Q: The target is the cyanophage baseplate Pam3 plug gp18 domain-containing protein: MDYEIPLNFGNQKFNIKLGTTQYKLQLIYRAEQWYLDIFDNAENPLIAGLPMLVGDNLLVQHQHIIKGALYVLNTNEDESQTFSDLSTRIKLFWSDT

The starting antibody Fv is: VH: QVQLQESGPGLVKPSETLSLTCTVSGFERFRDHLYWVRQAPGKGLEWLGVILFESLKYYNTPFTSRLTISVDTSKNQFSLKLSSVTAADTAVYYCARANQRKGNHWGQGTLVTVSS VL: EIVLTQSPDFQSVTPKEKVTITCRASQSVSSTLHWYQQKPDQSPKLLIKHASQSVSGIPSRFSGSGSGTDFTLTINSLEAEDAATYYCQQSEDRPRTFGQGTKLEIK

Folding the sequences together gives this model.
Amino acid sequence: MDYEIPLNFGNQKFNIKLGTTQYKLQLIYRAEQWYLDIFDNAENPLIAGLPMLVGDNLLVQHQHIIKGALYVLNTNEDESQTFSDLSTRIKLFWSDT
Amino acid sequence: QVQLQESGPGLVKPSETLSLTCTVSGFERFRDHLYWVRQAPGKGLEWLGVILFESLKYYNTPFTSRLTISVDTSKNQFSLKLSSVTAADTAVYYCARANQRKGNHWGQGTLVTVSS
Amino acid sequence: EIVLTQSPDFQSVTPKEKVTITCRASQSVSSTLHWYQQKPDQSPKLLIKHASQSVSGIPSRFSGSGSGTDFTLTINSLEAEDAATYYCQQSEDRPRTFGQGTKLEIK
Repeated sequence: MDYEIPLNFGNQKFNIKLGTTQYKLQLIYRAEQWYLDIFDNAENPLIAGLPMLVGDNLLVQHQHIIKGALYVLNTNEDESQTFSDLSTRIKLFWSDT
Repeated sequence: QVQLQESGPGLVKPSETLSLTCTVSGFERFRDHLYWVRQAPGKGLEWLGVILFESLKYYNTPFTSRLTISVDTSKNQFSLKLSSVTAADTAVYYCARANQRKGNHWGQGTLVTVSS
Repeated sequence: EIVLTQSPDFQSVTPKEKVTITCRASQSVSSTLHWYQQKPDQSPKLLIKHASQSVSGIPSRFSGSGSGTDFTLTINSLEAEDAATYYCQQSEDRPRTFGQGTKLEIK
């Protein structure tokens, strides 16, 4: 199943349950690109600096830490990213399969 | 090399549903922006709508009540259904793909005539 | 919706001349304006993306410029195979819209 992770305007940090586990996600815009940081529920860093690039699973190199998939969708055809694109043109999906 | 191929009936009766399918070579579920565009004979191009990732759909305003675009990822196909057609819907229908990695491609187009 | 108005509607041109086609948007589209070429009985072909970015496989004689509301497609030495109808298209806002087209013919 694919589940949309709701995003807000601007830099953000929030709690979300992915599968059976609670995480904190942080989205930060820098150097003309969005990045994702993932923390456990106690705010220990698990994975940092994932570029929000369209393509294969963001977690492909991190299955030993988080089992599952994160996919980015970008409604900009050139896959460009601006600060205002998060939540509007850039979306994030969780997949448990 | 054919990247996109439209298929479907070339003749549709008024008030019925126009139904077309586009087969996409090398389908990329998260990168492909899949469009339908039409062109009435002797007229310009008219954007109909786009679908991304099976579920994100954006239709041109005049078509929001009549148009459905959907994807069948198992068949590498996406489709167009336009209900309640009239002679004004007679056009060449193009499917198209925008993909930053693979480039932008259009099908060859298929003429659909709405006539009794 | 954003209306795109092209100029001229039609132009008869001698080979090797420079051709300029303009596209004016009813509101700003930033740089998200694209140019297509359509030859008779063929599907449209993308020439220029994002106002001025080149597209692989497109001859260098095609170039684009502009931002905001005023955009230009330039053909810097027209060749006979460039006889076609040219469309601008914006993707800043939904619905996406096309200009009405500019038909180029060879004298």

How does it sit?

A: Binder residues carry H: or L: for heavy or light chain, target residues have no prefix, and numbering is sequential along each chain. CDR-H2 lies against strand residues Asp2, Leu73, Lys91 and Phe93. CDR-H1 reaches from Asp2 and Tyr71 to Val54 and an acidic loop, Thr75 to Glu79, which CDR-H3 and L:His50 also meet. These structures, like every gain, loss or tie, are computed estimates rather than measurements.

Q: What is your verdict on H:F30Y: a help, a hindrance, or neither?

A: Neither, by prediction, so the start remains our reference, the best design so far. H:Phe30 in CDR-H1 rests against Tyr71. Tyrosine keeps that contact and also reaches Gly55, with no evident benefit.

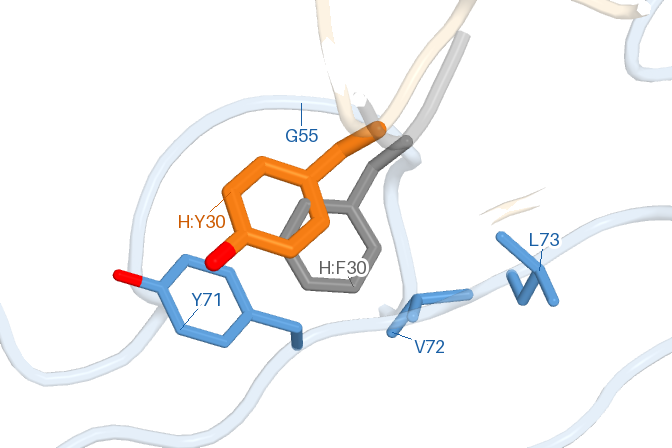
H:F30Y near target Gly55 and Tyr71, with the old side chain gray, the new one orange and target residues blue. Only one of the repeated predictions is pictured each time, with dashes for its possible hydrogen bonds; the text goes by what most predictions agree on, which may be fewer bonds.

Q: Does the H:R31Y/H:F53L/H:Q100H mutant hold onto the target as well as the reference?

A: No, it is predicted to hold far less well. In the reference, H:Arg31 bonds to the Val54 backbone and pairs with Glu79, H:Phe53 covers Asp2, Leu73 and Phe93, and H:Gln100 meets Asp78 and Glu79. The mutant cannot be placed reliably, and no single substitution can take the blame.

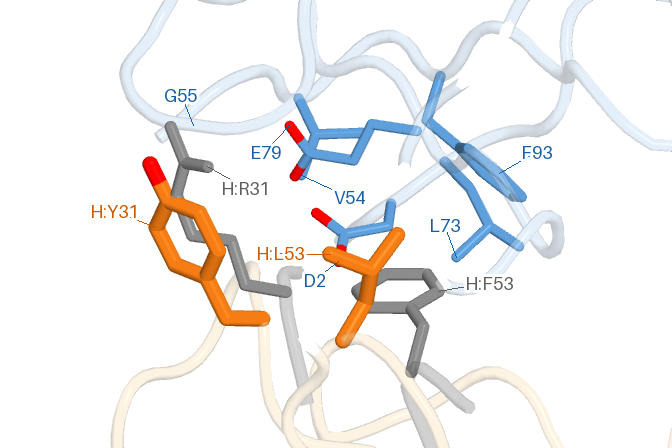
H:R31Y and H:F53L with target Val54, Leu73, Glu79 and Phe93.

Q: If we introduce H:H33T, should we expect improvement?

A: No, expect a steep decline. H:His33 in CDR-H1 hydrogen-bonds to the Asn74 backbone and lies against Thr75 and Glu77. Threonine may be too short to do the same, though the mutant's placement is uncertain.

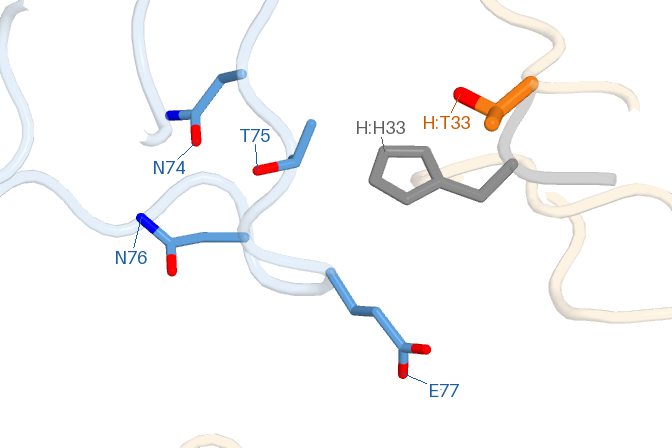
H:H33T beside target Asn74, Thr75 and Glu77.

Q: True or false: H:L56D changes binding very little.

A: False; predicted binding improves, and this becomes the reference. H:Leu56 in CDR-H2 leans on Lys91, whereas aspartate only grazes Thr75. Meanwhile L:Arg94 gains contact with Thr75, and L:Arg96 forms a salt bridge with Glu77, so the benefit may be indirect.

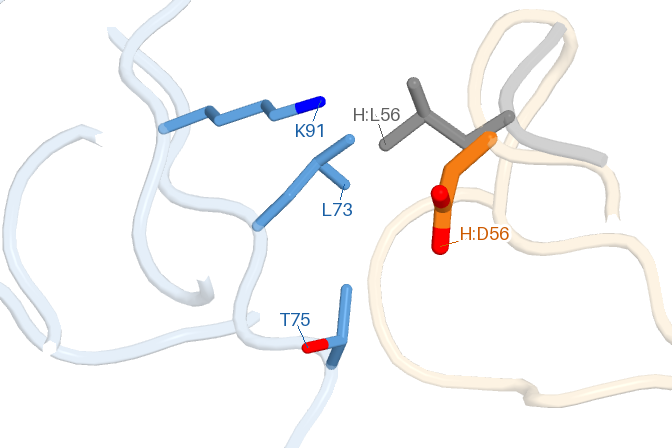
H:L56D among target Leu73, Thr75 and Lys91.

Q: With H:R29Y, would the complex be more or less stable?

A: Much less stable, in the prediction. Tyrosine cannot replace the salt bridge from H:Arg29 in CDR-H1 to Asp2. That is a plausible cause, but no dependable arrangement emerges to confirm it.

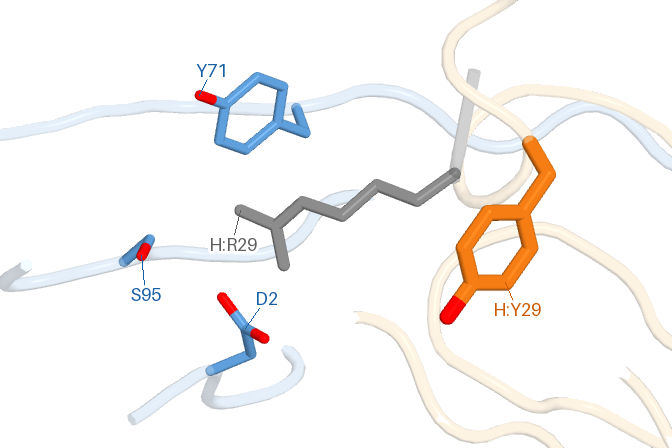
H:R29Y laid onto the earlier design's pose, near target Asp2 and Tyr71.

Q: Is H:Q100I a help, a hindrance, or neither?

A: Neither, as modelled, so glutamine stays. Both side chains lie against Asp78 and Glu79 from CDR-H3. A salt bridge appears between H:Asp56 and Lys91, without a net gain.

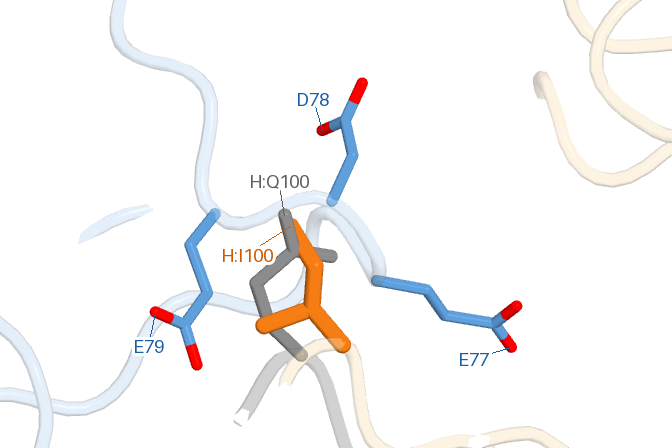
H:Q100I beside target Asp78 and Glu79.

Q: Does the H:F30K mutant still hold on as well?

A: No, its expected hold is far weaker, and where it sits is unclear. H:Phe30 touches Tyr71 and Leu73 in the reference. Since tyrosine is tolerated here, the patch probably suits an aromatic ring better than a flexible, charged chain.

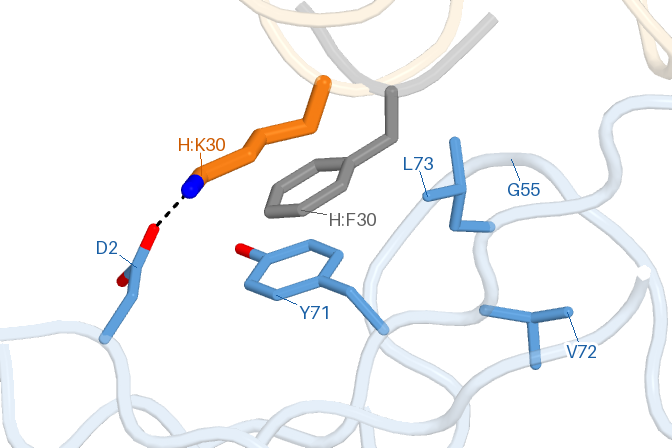
H:F30K near target Tyr71 and Leu73.

Q: Should we expect L:R94F to improve the binder?

A: Yes, improvement is expected, and it is carried forward. This CDR-L3 position touches Thr75 either way, but a ring may fit the threonine's methyl group better. H:Asp56 also settles against Leu73 and pairs with Lys91, while L:Arg96 loses its bridge to Glu77, so the cause may not be purely local.

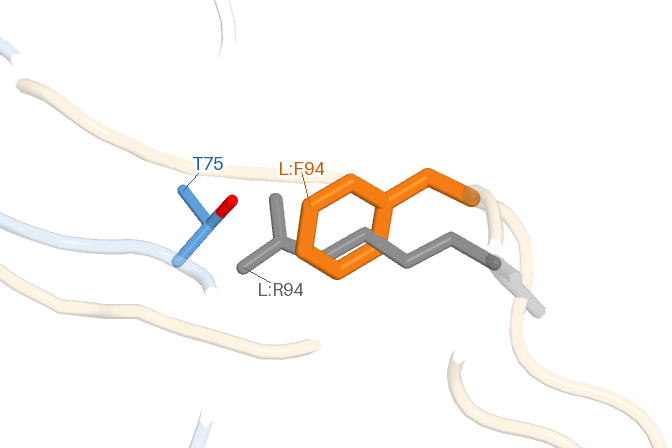
L:R94F beside target Thr75.

Q: True or false: H:R29H makes little difference to binding.

A: False; computed binding deteriorates. Histidine touches Gly55 instead of pairing with Asp2. Its neighbours shift too: H:Phe30 leaves Tyr71, H:Arg31 trades Val54 for Tyr71 and Leu73, and H:Asp32 approaches the like-charged Glu79. Arginine may help keep this loop in register.

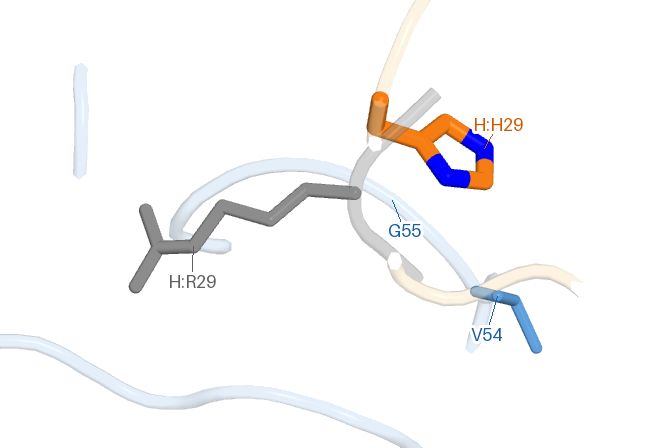
H:R29H near target Val54 and Gly55, with the old binder laid onto the new pose.

Q: If H:Q100I goes into the current reference, is the complex more or less stable?

A: Less stable, by this estimate. Isoleucine again meets Asp78 and Glu79, as glutamine does, so the contacts do not explain why a previously neutral substitution now costs something.

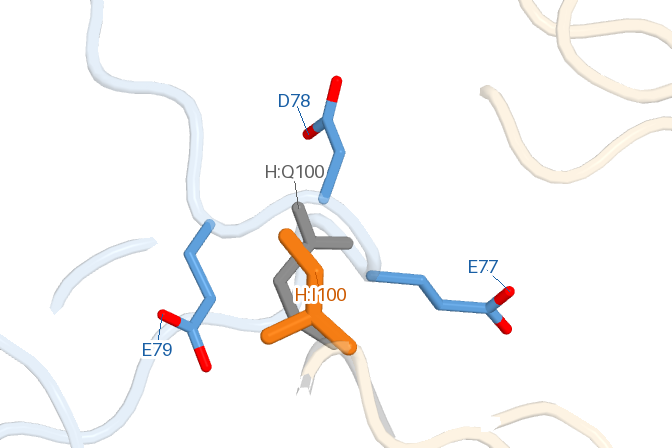
H:Q100I with target Glu77, Asp78 and Glu79.

Q: And your verdict on H:Q100K?

A: A predicted help, and it joins the reference. Lysine touches only Glu79, where glutamine also touches Asp78. No salt bridge appears, but a positive charge probably complements this acidic loop as neither glutamine nor isoleucine can.

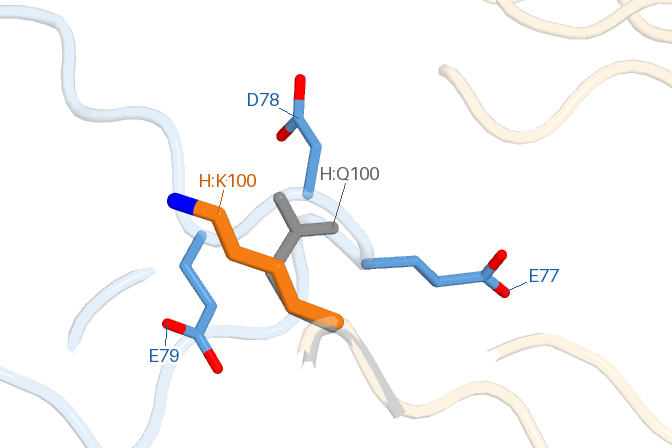
H:Q100K with target Glu77, Asp78 and Glu79.

Q: Does H:R31Q hold onto the target as well as before?

A: No, the modelled hold weakens. In this reference, H:Arg31 lies against Val54 and Gly55 and forms a salt bridge with the target's Asp56. Glutamine keeps only Gly55, suggesting that both charge and reach matter.

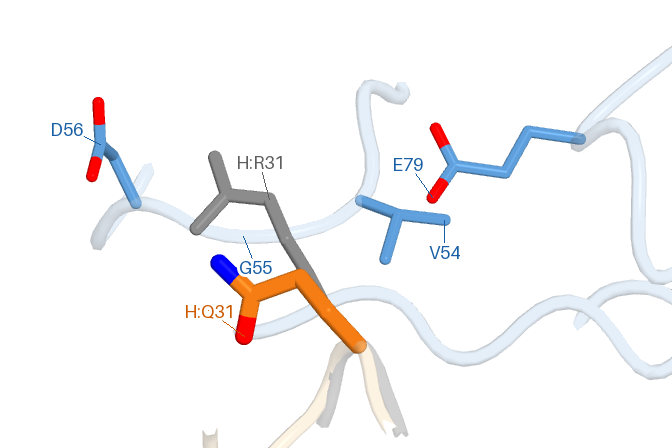
H:R31Q near target Val54, Gly55 and Asp56.

Q: If we introduce H:F53P/H:D56Y/L:H50M, should the binder improve?

A: Yes, expect improvement; all three enter the reference. H:Tyr56 gives up the salt bridge to Lys91 but still touches it and Leu73, adding Phe93 and a hydrogen bond to Glu4. H:Pro53 keeps only Leu73, while H:Glu54 takes over Asp2 and Phe93. L:Met50 loses histidine's hydrogen bond to Asp78 and merely brushes it. Elsewhere, L:Arg96 regains Glu77, and H:Tyr58 lets go of Thr75 and Lys91. The new tyrosine's broad coverage of the strands may contribute, but no mutant isolates it.

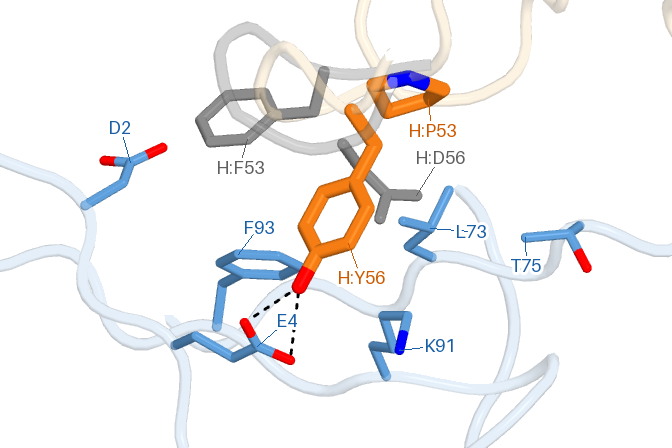
H:D56Y and H:F53P with target Glu4, Leu73, Lys91 and Phe93.

Q: True or false: H:R31N leaves binding much the same.

A: False; predicted binding falls sharply. Here H:Arg31 bonds to the Val54 backbone and pairs with Glu79. Asparagine, shorter and neutral, scarcely reaches either, which probably explains the loss. H:Tyr56 also stops packing against Glu4.

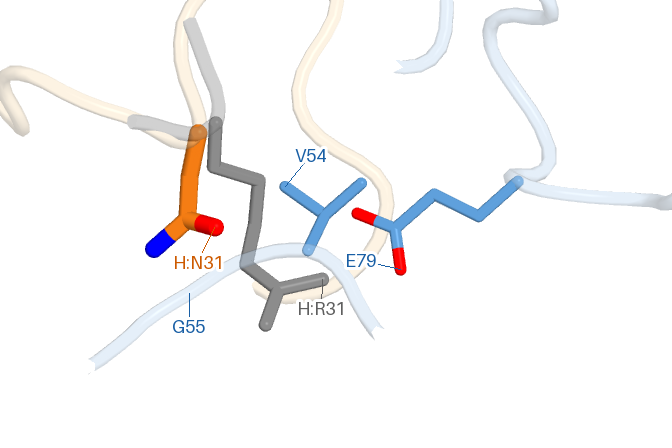
H:R31N near target Val54, Gly55 and Glu79.

Q: Would H:H33K make the complex more or less stable?

A: Far less stable, as computed. Lysine keeps the Asn74 backbone bond and the Thr75 contact but loses Glu77. H:Arg31 also loses its bridge to Glu79, and H:Leu52 leaves Thr75. New contacts, H:Arg31 with Gly55 and L:Ser91 with Glu77, apparently do not compensate. Taken with threonine's result, this suggests the histidine ring's fit matters beyond its hydrogen bond.

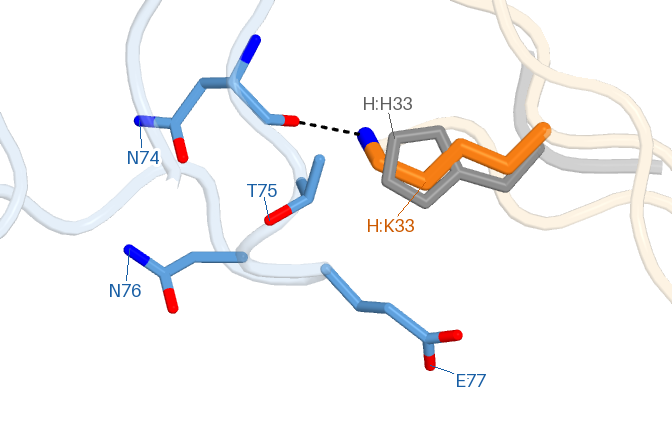
H:H33K beside target Asn74, Thr75 and Glu77.

Q: Which design ranks best overall?

A: The one carrying H:F53P/H:L56Y/H:Q100K/L:H50M/L:R94F relative to the start: VH: QVQLQESGPGLVKPSETLSLTCTVSGFERFRDHLYWVRQAPGKGLEWLGVILPESYKYYNTPFTSRLTISVDTSKNQFSLKLSSVTAADTAVYYCARANKRKGNHWGQGTLVTVSS VL: EIVLTQSPDFQSVTPKEKVTITCRASQSVSSTLHWYQQKPDQSPKLLIKMASQSVSGIPSRFSGSGSGTDFTLTINSLEAEDAATYYCQQSEDFPRTFGQGTKLEIK

It is predicted to bind far better than the start, with a confidently modelled interface.

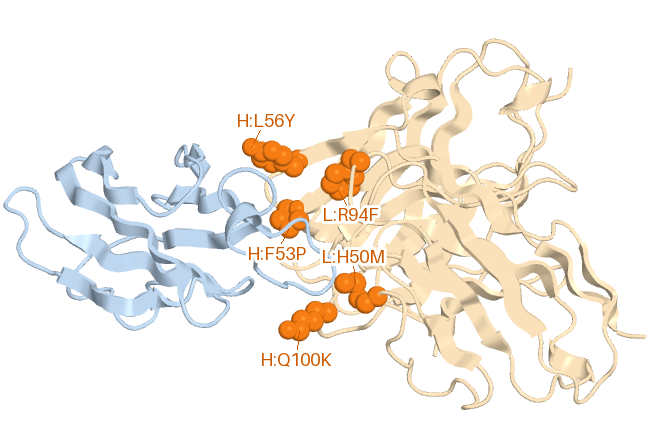
The final complex, with the target pale blue, the binder pale orange and side chains that differ from the start as orange spheres.

Q: So what does this target want from a binder?

A: In CDR-H1, the predictions favor an aromatic ring at H:30 against Tyr71, arginine at H:31 reaching the Val54 backbone and a nearby carboxylate, and histidine at H:33 fitted against Asn74, Thr75 and Glu77. Arginine is also preferred at H:29, although its Asp2 bridge is absent from the final interface.

Around the acidic loop they favor positive charge, from H:Lys100 and L:Arg96, with L:Phe94 against Thr75. Over the strands they favor H:Tyr56 and H:Pro53, supported only as a set with L:Met50. They argue against short neutral side chains at H:31, lysine at H:30, replacing H:His33, and isoleucine at H:100, which at best adds nothing.